# Side-chain changes in a minibinder against an Anaplasma marginale protein

The target is a DapH/DapD/GlmU-related protein from Anaplasma marginale, possibly a single domain of it.

Target sequence: MIVHPYVVFGAGVAVEPGAEILSYSHLEFCHIKKGAIVGPFARVRGNSTIDRGCVVGNFVEIKESSLGEMSKVKHLSYLGNSTIGKNTNVGAGTVICNYDGRNKQHSDIGNNCFVGANSTIVSPISVGDNATIAAGSVITEDLPPRSLGIARSRQTTKPEYKTRR

Starting binder, 76 residues: DKYYRIIALGGKSSELVSAALELLNKLNKGEITFEEMRKYMKKNYGIDVSSSSSSSSSDADFTVERVDKDERFRLQ

Folding the sequences together gives this model.
């Protein structure tokens, strides 16, 4: 394993061979498995598991969650109280809304999924294997396997627009 | 309410990091003391483990510090 300068390790951290932890990442109560890459500027905590070959990138927080083998969460994302399957790509800026104002709720995202950038997942949600979430979607209902979820406004284009004075 | 954490100060070998993390876990469980960890690391790896107040050690690979658990949410 390779540990870059200014990585902080708290209690309950295990890091397996071949993993790389990049600078300014904070780890506590987590297990980083073989060949996973974490950081820079990542936060992993709350008994989270980052499985073999995963990528947890910059400004990502993983809390009380598991990220399945070879899955990627590369930028600006929050995953709380969630189970992510294997070979799933979580697009930049994705937020799992795990707190409903009273209780933490759990979400499951299956294997081989594509979560589009700036997706919001309002837990509890179950997303079946091989599903796609369109970028910018707010997902409030379960998605069956091999489906596409689109939950954003249709674009309107006003050509040659001029600002009123 | 308090716990110990490690701040890595440079590139580390896998064996050394794994040993430090195992000892840190024992330290936080109260199974060993900081002094026992420091002695073990020195004896087995030749590594000086410094406290947060003693960061002047030029050869330290790790800084171990004690943090109030409530304070871990303050800006670092």
């Amino acid at each position: 394993m390779i540990v870059h300068p200014y990585v902080v390790f708290g209690a309950g951290v295990a890091v397996e061979p071949g993993a790389e932890i990049l600078s300014y990442s904070h780890l506590e109560f987590c297990h980083i498995k073989k060949g996973a890459i974490v950081g820079p500027f990542a936060r992993v905590r709350g008994n989270s598991t980052i499985d073999r070959g995963c990528v947890v990138g910059n400004f990502v927080e993983i809390k009380e969650s598991s990220l399945g083998e070879m899955s990627k969460v590369k930028h600006l994302s929050y995953l709380g109280n969630s189970t992510i399957g294997k070979n799933t790509n979580v697009g930049a800026g994705t937020v799992i809304c795990n707190y409903d104002g009273r209780n933490k709720q759990h979400s499951d995202i299956g294997n081989n999924c594509f979560v589009g950038a700036n997706s919001t997942i309002v837990s509890p949600i179950s997303v079946g294997d091989n599903a796609t979430i369109a970028a910018g979607s707010v997902i409030t209902e379960d998605l069956p396997p091999r489906s596409l979820g689109i939950a954003r406004s249709r674009q309107t284009t006003k050509p040659e627009y001029k600002t009123r004075r | 309410d308090k716990y110990y954490r490690i701040i890595a100060l440079g590139g580390k070998s896998s064996e050394l990091v794994s040993a430090a993390l195992e000892l840190l876990n024992k330290l936080n469980k109260g199974e060993i003391t900081f002094e026992e960890m420091r002695k073990y690391m020195k004896k087995n790896y030749g590594i000086d483990v410094s406290s947060s107040s003693s960061s002047s050690s030029s050869d330290a690979d790790f800084t171990v510090e004690r943090v109030d658990k409530d304070e871990r949410f303050r800006l670092q």

All structures here are computed models of the complex, so every binding outcome is a prediction rather than a measurement.

The binder's first strand pairs with the target's N-terminal region: I6 makes backbone hydrogen bonds with target F9, and A8 with target Y6 and V7, while R5 and I7 lean against target V8. Along the binder's first helix, S14 and V17 meet target M1, and L21, L24 and N28 meet target F9, G10 and A11 respectively. Binder R72 forms a salt bridge with target E28.

Each variant is built on the reference, the best design so far, and compared with it.

## 1. L21A

L21A is a poorer predicted binder than the start. The helix leucine rests against target F9, and with alanine the complex has no reliable placement. A methyl group probably falls short of the ring.

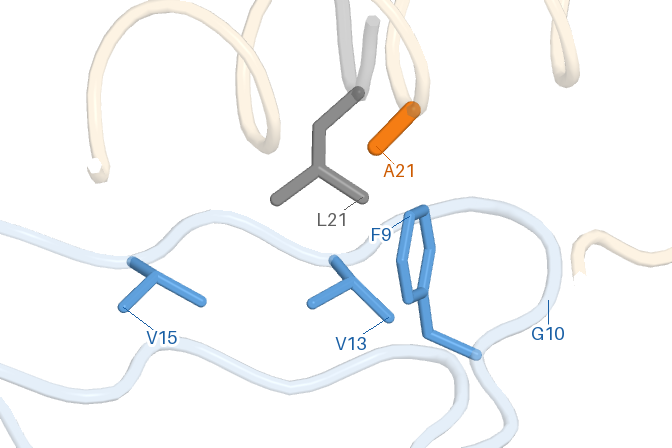
L21A beside target F9, G10, V13 and V15, with the old side chain gray, the new one orange and target residues blue. These views use one predicted model apiece and draw its polar contacts as dashes; some don't hold up in repeat predictions, and the text doesn't count them.

## 2. A8V

A8V gives a better predicted binder and becomes the reference. Valine keeps the backbone bonds to target Y6 and V7 and adds nonpolar contact with target V3 and F9. Its branched side chain suits a strand and plausibly fills space that alanine leaves empty. Binder Y3 also gains a hydrogen bond to the backbone of target A11.

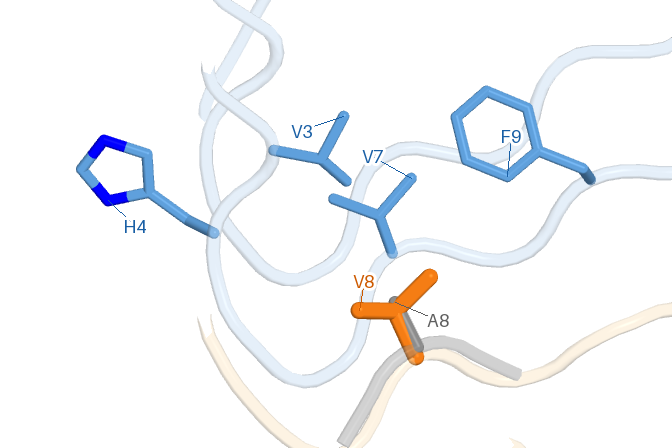
A8V with target V3, H4, V7 and F9.

## 3. R5Y

With R5Y, the design is a poorer predicted binder. Tyrosine retains arginine's contact with target V8, reaches target G10 and hydrogen-bonds to target E28. These additions do not explain the decline, though losing a positive charge near the glutamate may matter.

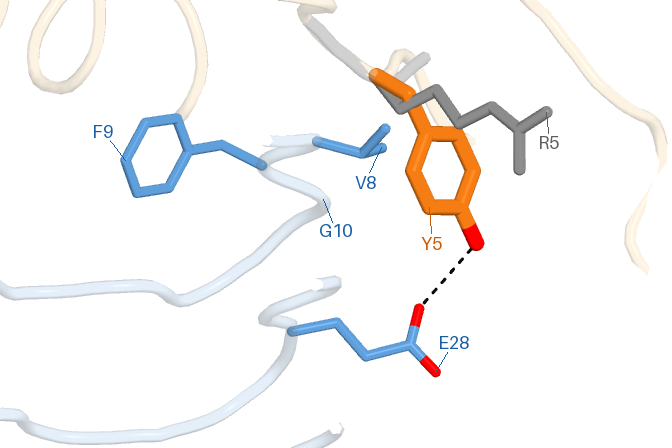
R5Y with target V8, F9, G10 and E28.

## 4. Q76S

Q76S leaves predicted binding about the same, and the reference stands. The terminal glutamine lies against target R43, whereas serine finds no lasting partner, so this contact seems to contribute little.

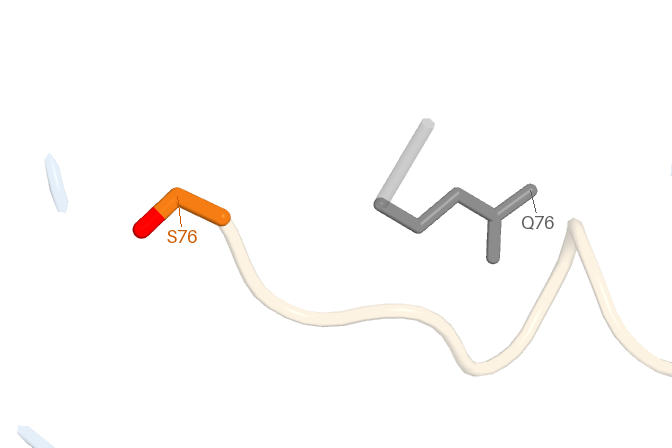
Q76S, with the old binder laid onto the new pose and no target residue close enough to draw.

## 5. I6F

I6F makes a poorer predicted binder. The backbone pairing with target F9 survives, the new ring touches that residue, and binder L21 reaches target V15. Nothing in these contacts accounts for the result, but phenylalanine may fit less comfortably here than the compact isoleucine.

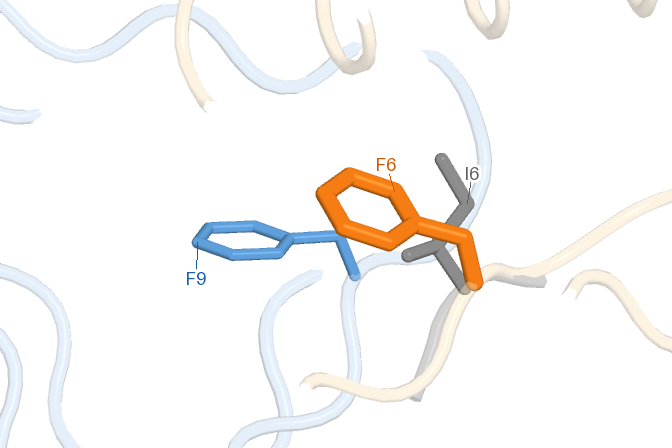
I6F beside target F9.

## 6. L9G/L24K

The L9G/L24K variant is a far poorer predicted binder, with no dependable pose. In the reference, loop residue L9 grazes target P5 and Y6, and helix residue L24 grazes target F9 and G10. Glycine could loosen the loop, and lysine brings charge to a nonpolar patch; either might be responsible.

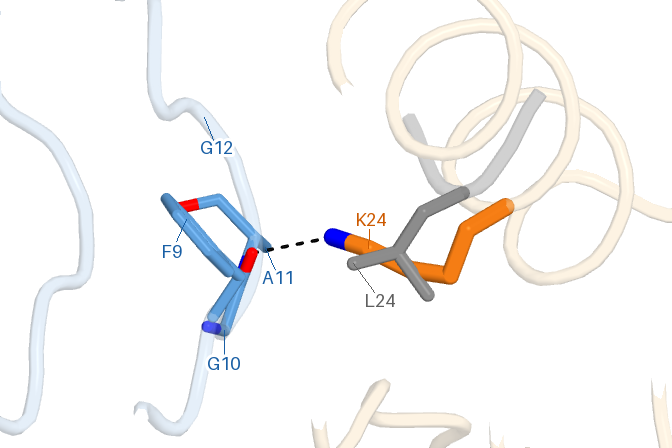
L24K with target F9, G10, A11 and G12.

## 7. L21W

L21W yields a much poorer predicted binder. Leucine's contact with target F9 gives way to a complex that cannot be placed with confidence. Since alanine also fares badly, the site seems to favor an intermediate size.

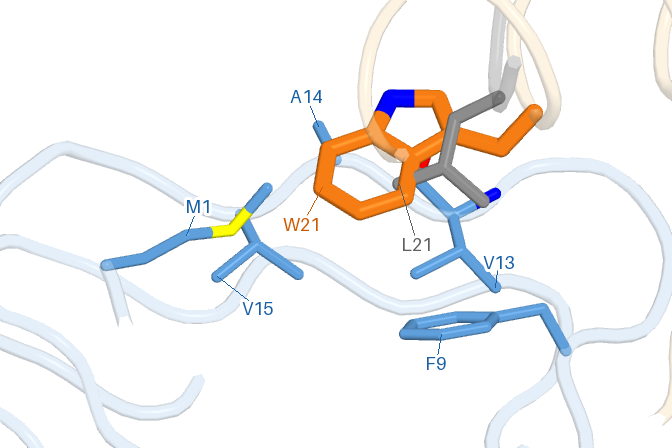
L21W with target M1, F9, V13, A14 and V15.

## 8. K12L

K12L is a better predicted binder and is carried forward. The loop lysine only brushes target M1 and V3, while leucine makes a backbone hydrogen bond with that valine. Binder I6 also gains contact with target F9. Because the new bond involves the main chain, the benefit may come from how the loop settles.

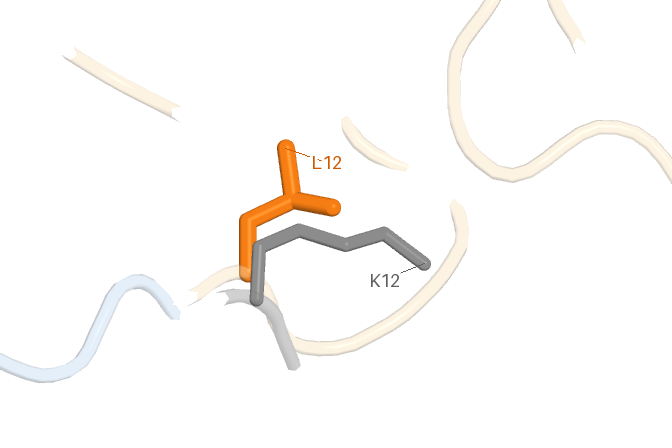
K12L, with no target residue near enough to be drawn.

## 9. Y3N/L24R

Together, Y3N/L24R produce a far poorer predicted binder, and its pose is uncertain. Binder Y3 had hydrogen-bonded to target E28 and the backbone of target A11, a span that asparagine is probably too short to cover. Arginine again puts charge where L24 skims target F9 and G10. The two effects cannot be separated.

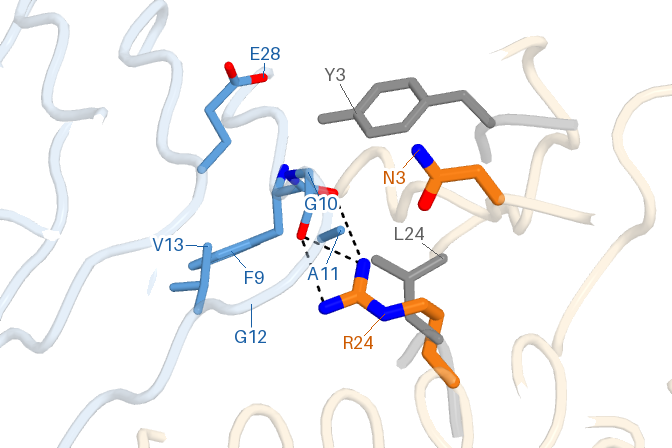
Y3N/L24R with target F9, G10, A11, G12, V13 and E28.

## 10. V17L/T63V

V17L/T63V gives a better predicted binder and takes over as the reference. Leucine touches the same target M1, V3 and F9 as valine, perhaps more snugly, and is better suited to a helix. Position 63, in the third strand, has no persistent target contact either way, though valine could steady the fold. Neither change can be credited alone.

Elsewhere, binder Y3 settles against target A11, L24 against target F9, and S14 bonds to the backbone of target M1. Binder V8 loses contact with target P5, and the L12 backbone bond disappears, so that bond seems dispensable.

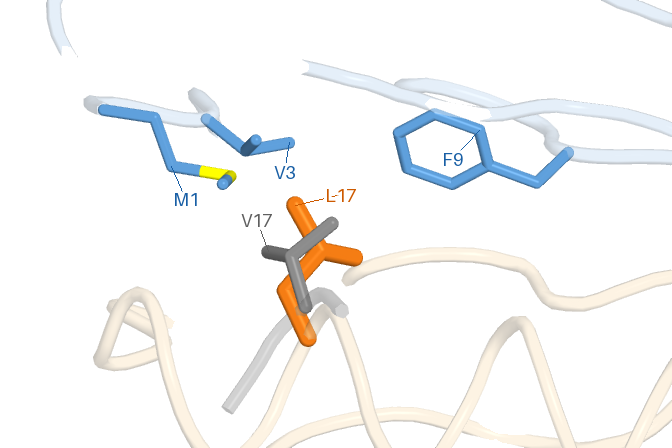
V17L with target M1, V3 and F9.

## 11. L16Q/F73H

The pair L16Q/F73H makes a better predicted binder, and both changes stay. Neither helix position holds a target contact before or after, and binder L24 and N28 lose their contacts with target F9 and A11 respectively. The interface therefore offers no explanation; more polar side chains may simply suit these spots on the binder.

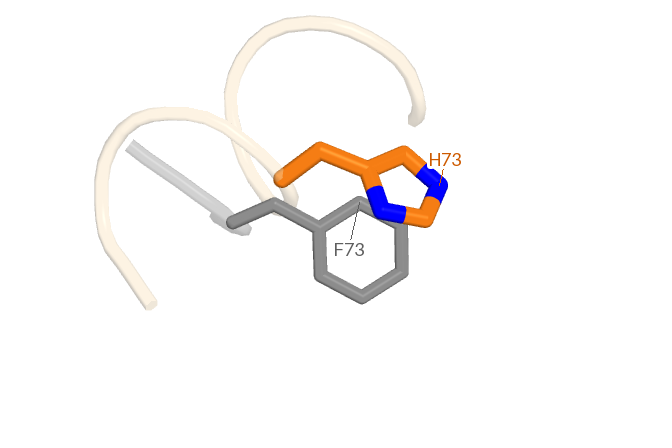
F73H, with no target residue within drawing distance.

## 12. L17I/K39D

L17I/K39D is a far poorer predicted binder. Isoleucine keeps target M1 and F9 but loses target V3. Binder Y3 also lets go of target A11, and binder V8 loses its side-chain contact with target V7. Position 39, in the second helix, stays off the interface, although its charge reversal could affect the fold.

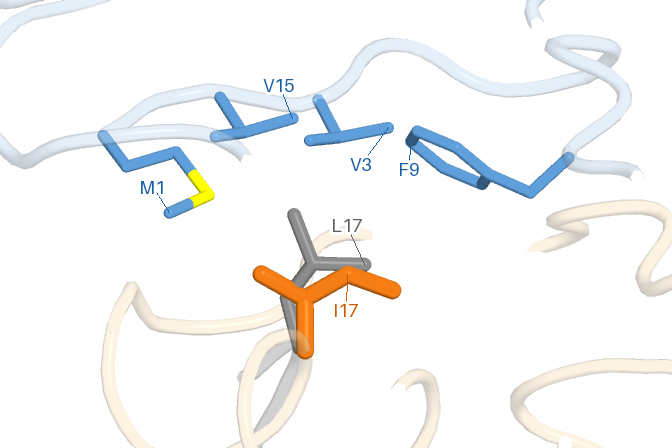
L17I with target M1, V3, F9 and V15.

## 13. L17I/S55G

L17I/S55G is likewise a much poorer predicted binder. This time isoleucine holds target V3 and F9 but loses target M1, while loop position 55 has no stable contact as serine or glycine. The shared L17I is the likely cause in both variants, though it is never tested alone. Branching next to the backbone may keep it from covering the whole patch.

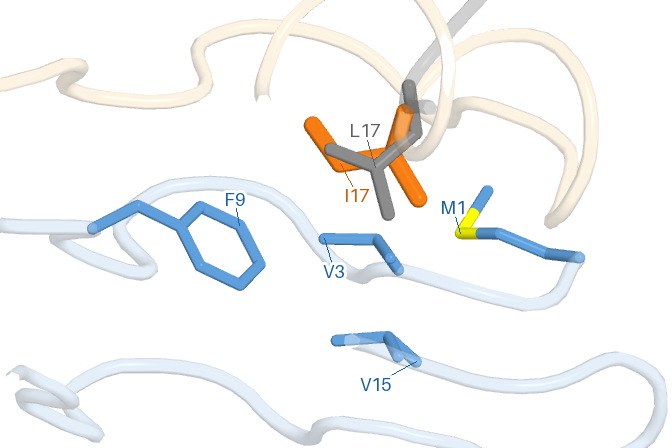
L17I alongside target M1, V3, F9 and V15.

## 14. L21W

On the current reference, L21W again gives a far poorer predicted binder. Leucine touches target F9 and V13; tryptophan keeps the former, loses the latter and reaches target M1 and V15. Binder L17 comes off target F9 and binder V8 loses side-chain contact with target V7, suggesting that the large ring displaces its neighbors.

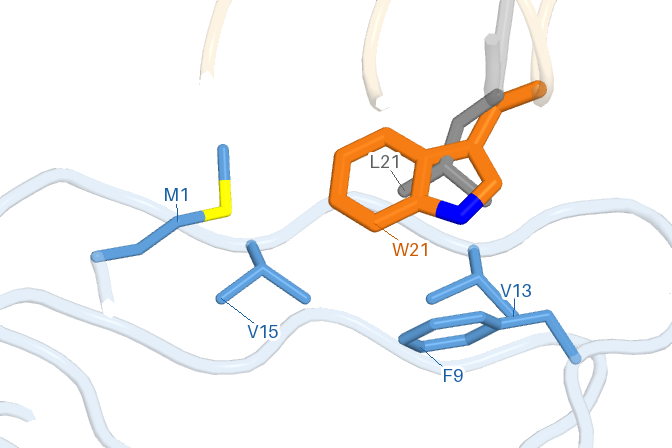
L21W with target M1, F9, V13 and V15.

## 15. Y4P/R5Y

Y4P/R5Y results in a much poorer predicted binder with no trustworthy pose. In the reference, Y4 lightly touches target G10 and A11, and R5 lies against target V8. R5Y was already unfavorable alone, and proline, lacking a backbone NH, may additionally distort the pairing strand.

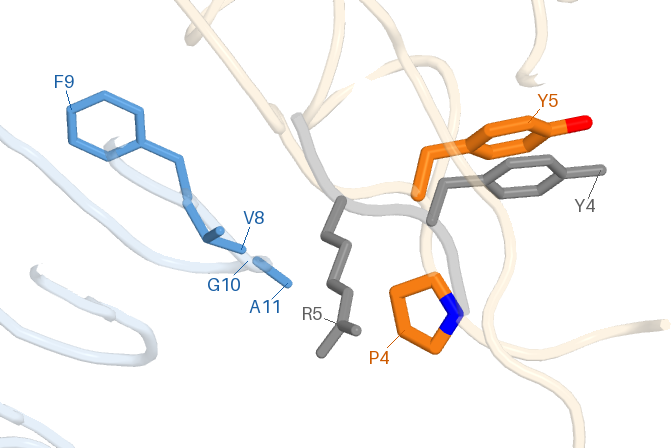
Y4P/R5Y laid onto the earlier design's pose, with target V8, F9, G10 and A11.

## 16. L21M/R72D

With L21M/R72D, the variant is a far poorer predicted binder. Methionine preserves leucine's contacts with target F9 and V13. R72 by now only grazes target E28 and F29, and aspartate loses even that. Binder Y3 releases target A11, and binder V8 loses side-chain contact with target V7. Repulsion from target E28 and methionine's flexibility are both possible causes.

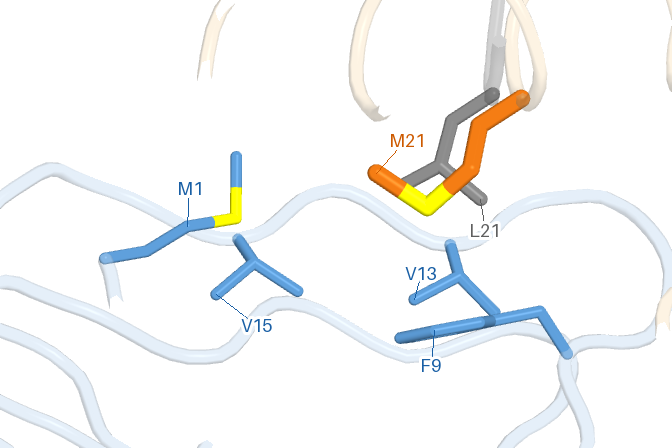
L21M with target M1, F9, V13 and V15.

## What this target wants

The best design is variant 11, carrying A8V/K12L/L16Q/V17L/T63V/F73H. It is a far better predicted binder than the start, with a confidently modelled interface.

Final sequence: DKYYRIIVLGGLSSEQLSAALELLNKLNKGEITFEEMRKYMKKNYGIDVSSSSSSSSSDADFVVERVDKDERHRLQ

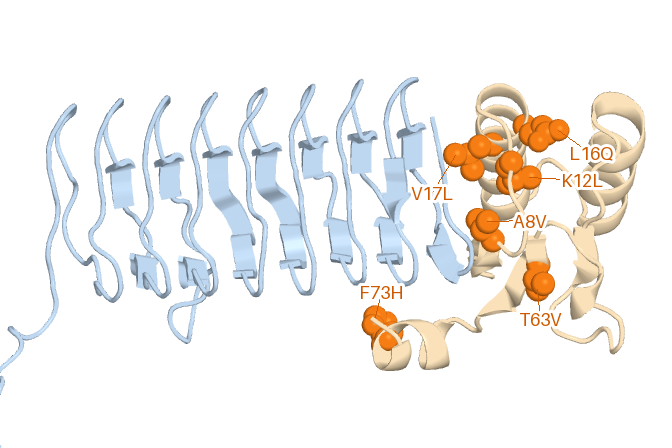
The final complex, with the target pale blue, the binder pale orange and side chains that differ from the start as orange spheres.

The predictions favor a strand paired with target Y6, V7 and F9, backed by a helix covering the nonpolar patch of target M1, V3, F9 and V13. On the binder's strand, they favor the branched I6 and V8, arginine over tyrosine at 5, and probably Y3, which links target A11 and E28. On the helix, medium-sized leucines work best at 21 and apparently at 17, with L24 against target G10 and N25 bonded to the backbone of target G12. Leucine is preferred to lysine at loop position 12.

The models disfavor alanine or tryptophan at binder position 21 and phenylalanine at 6. Evidence from paired changes also cautions against isoleucine at 17, positive charge at 24, proline at 4, glycine at 9 and aspartate at 72. Throughout, a close fit around target F9 appears to matter more than extra contacts.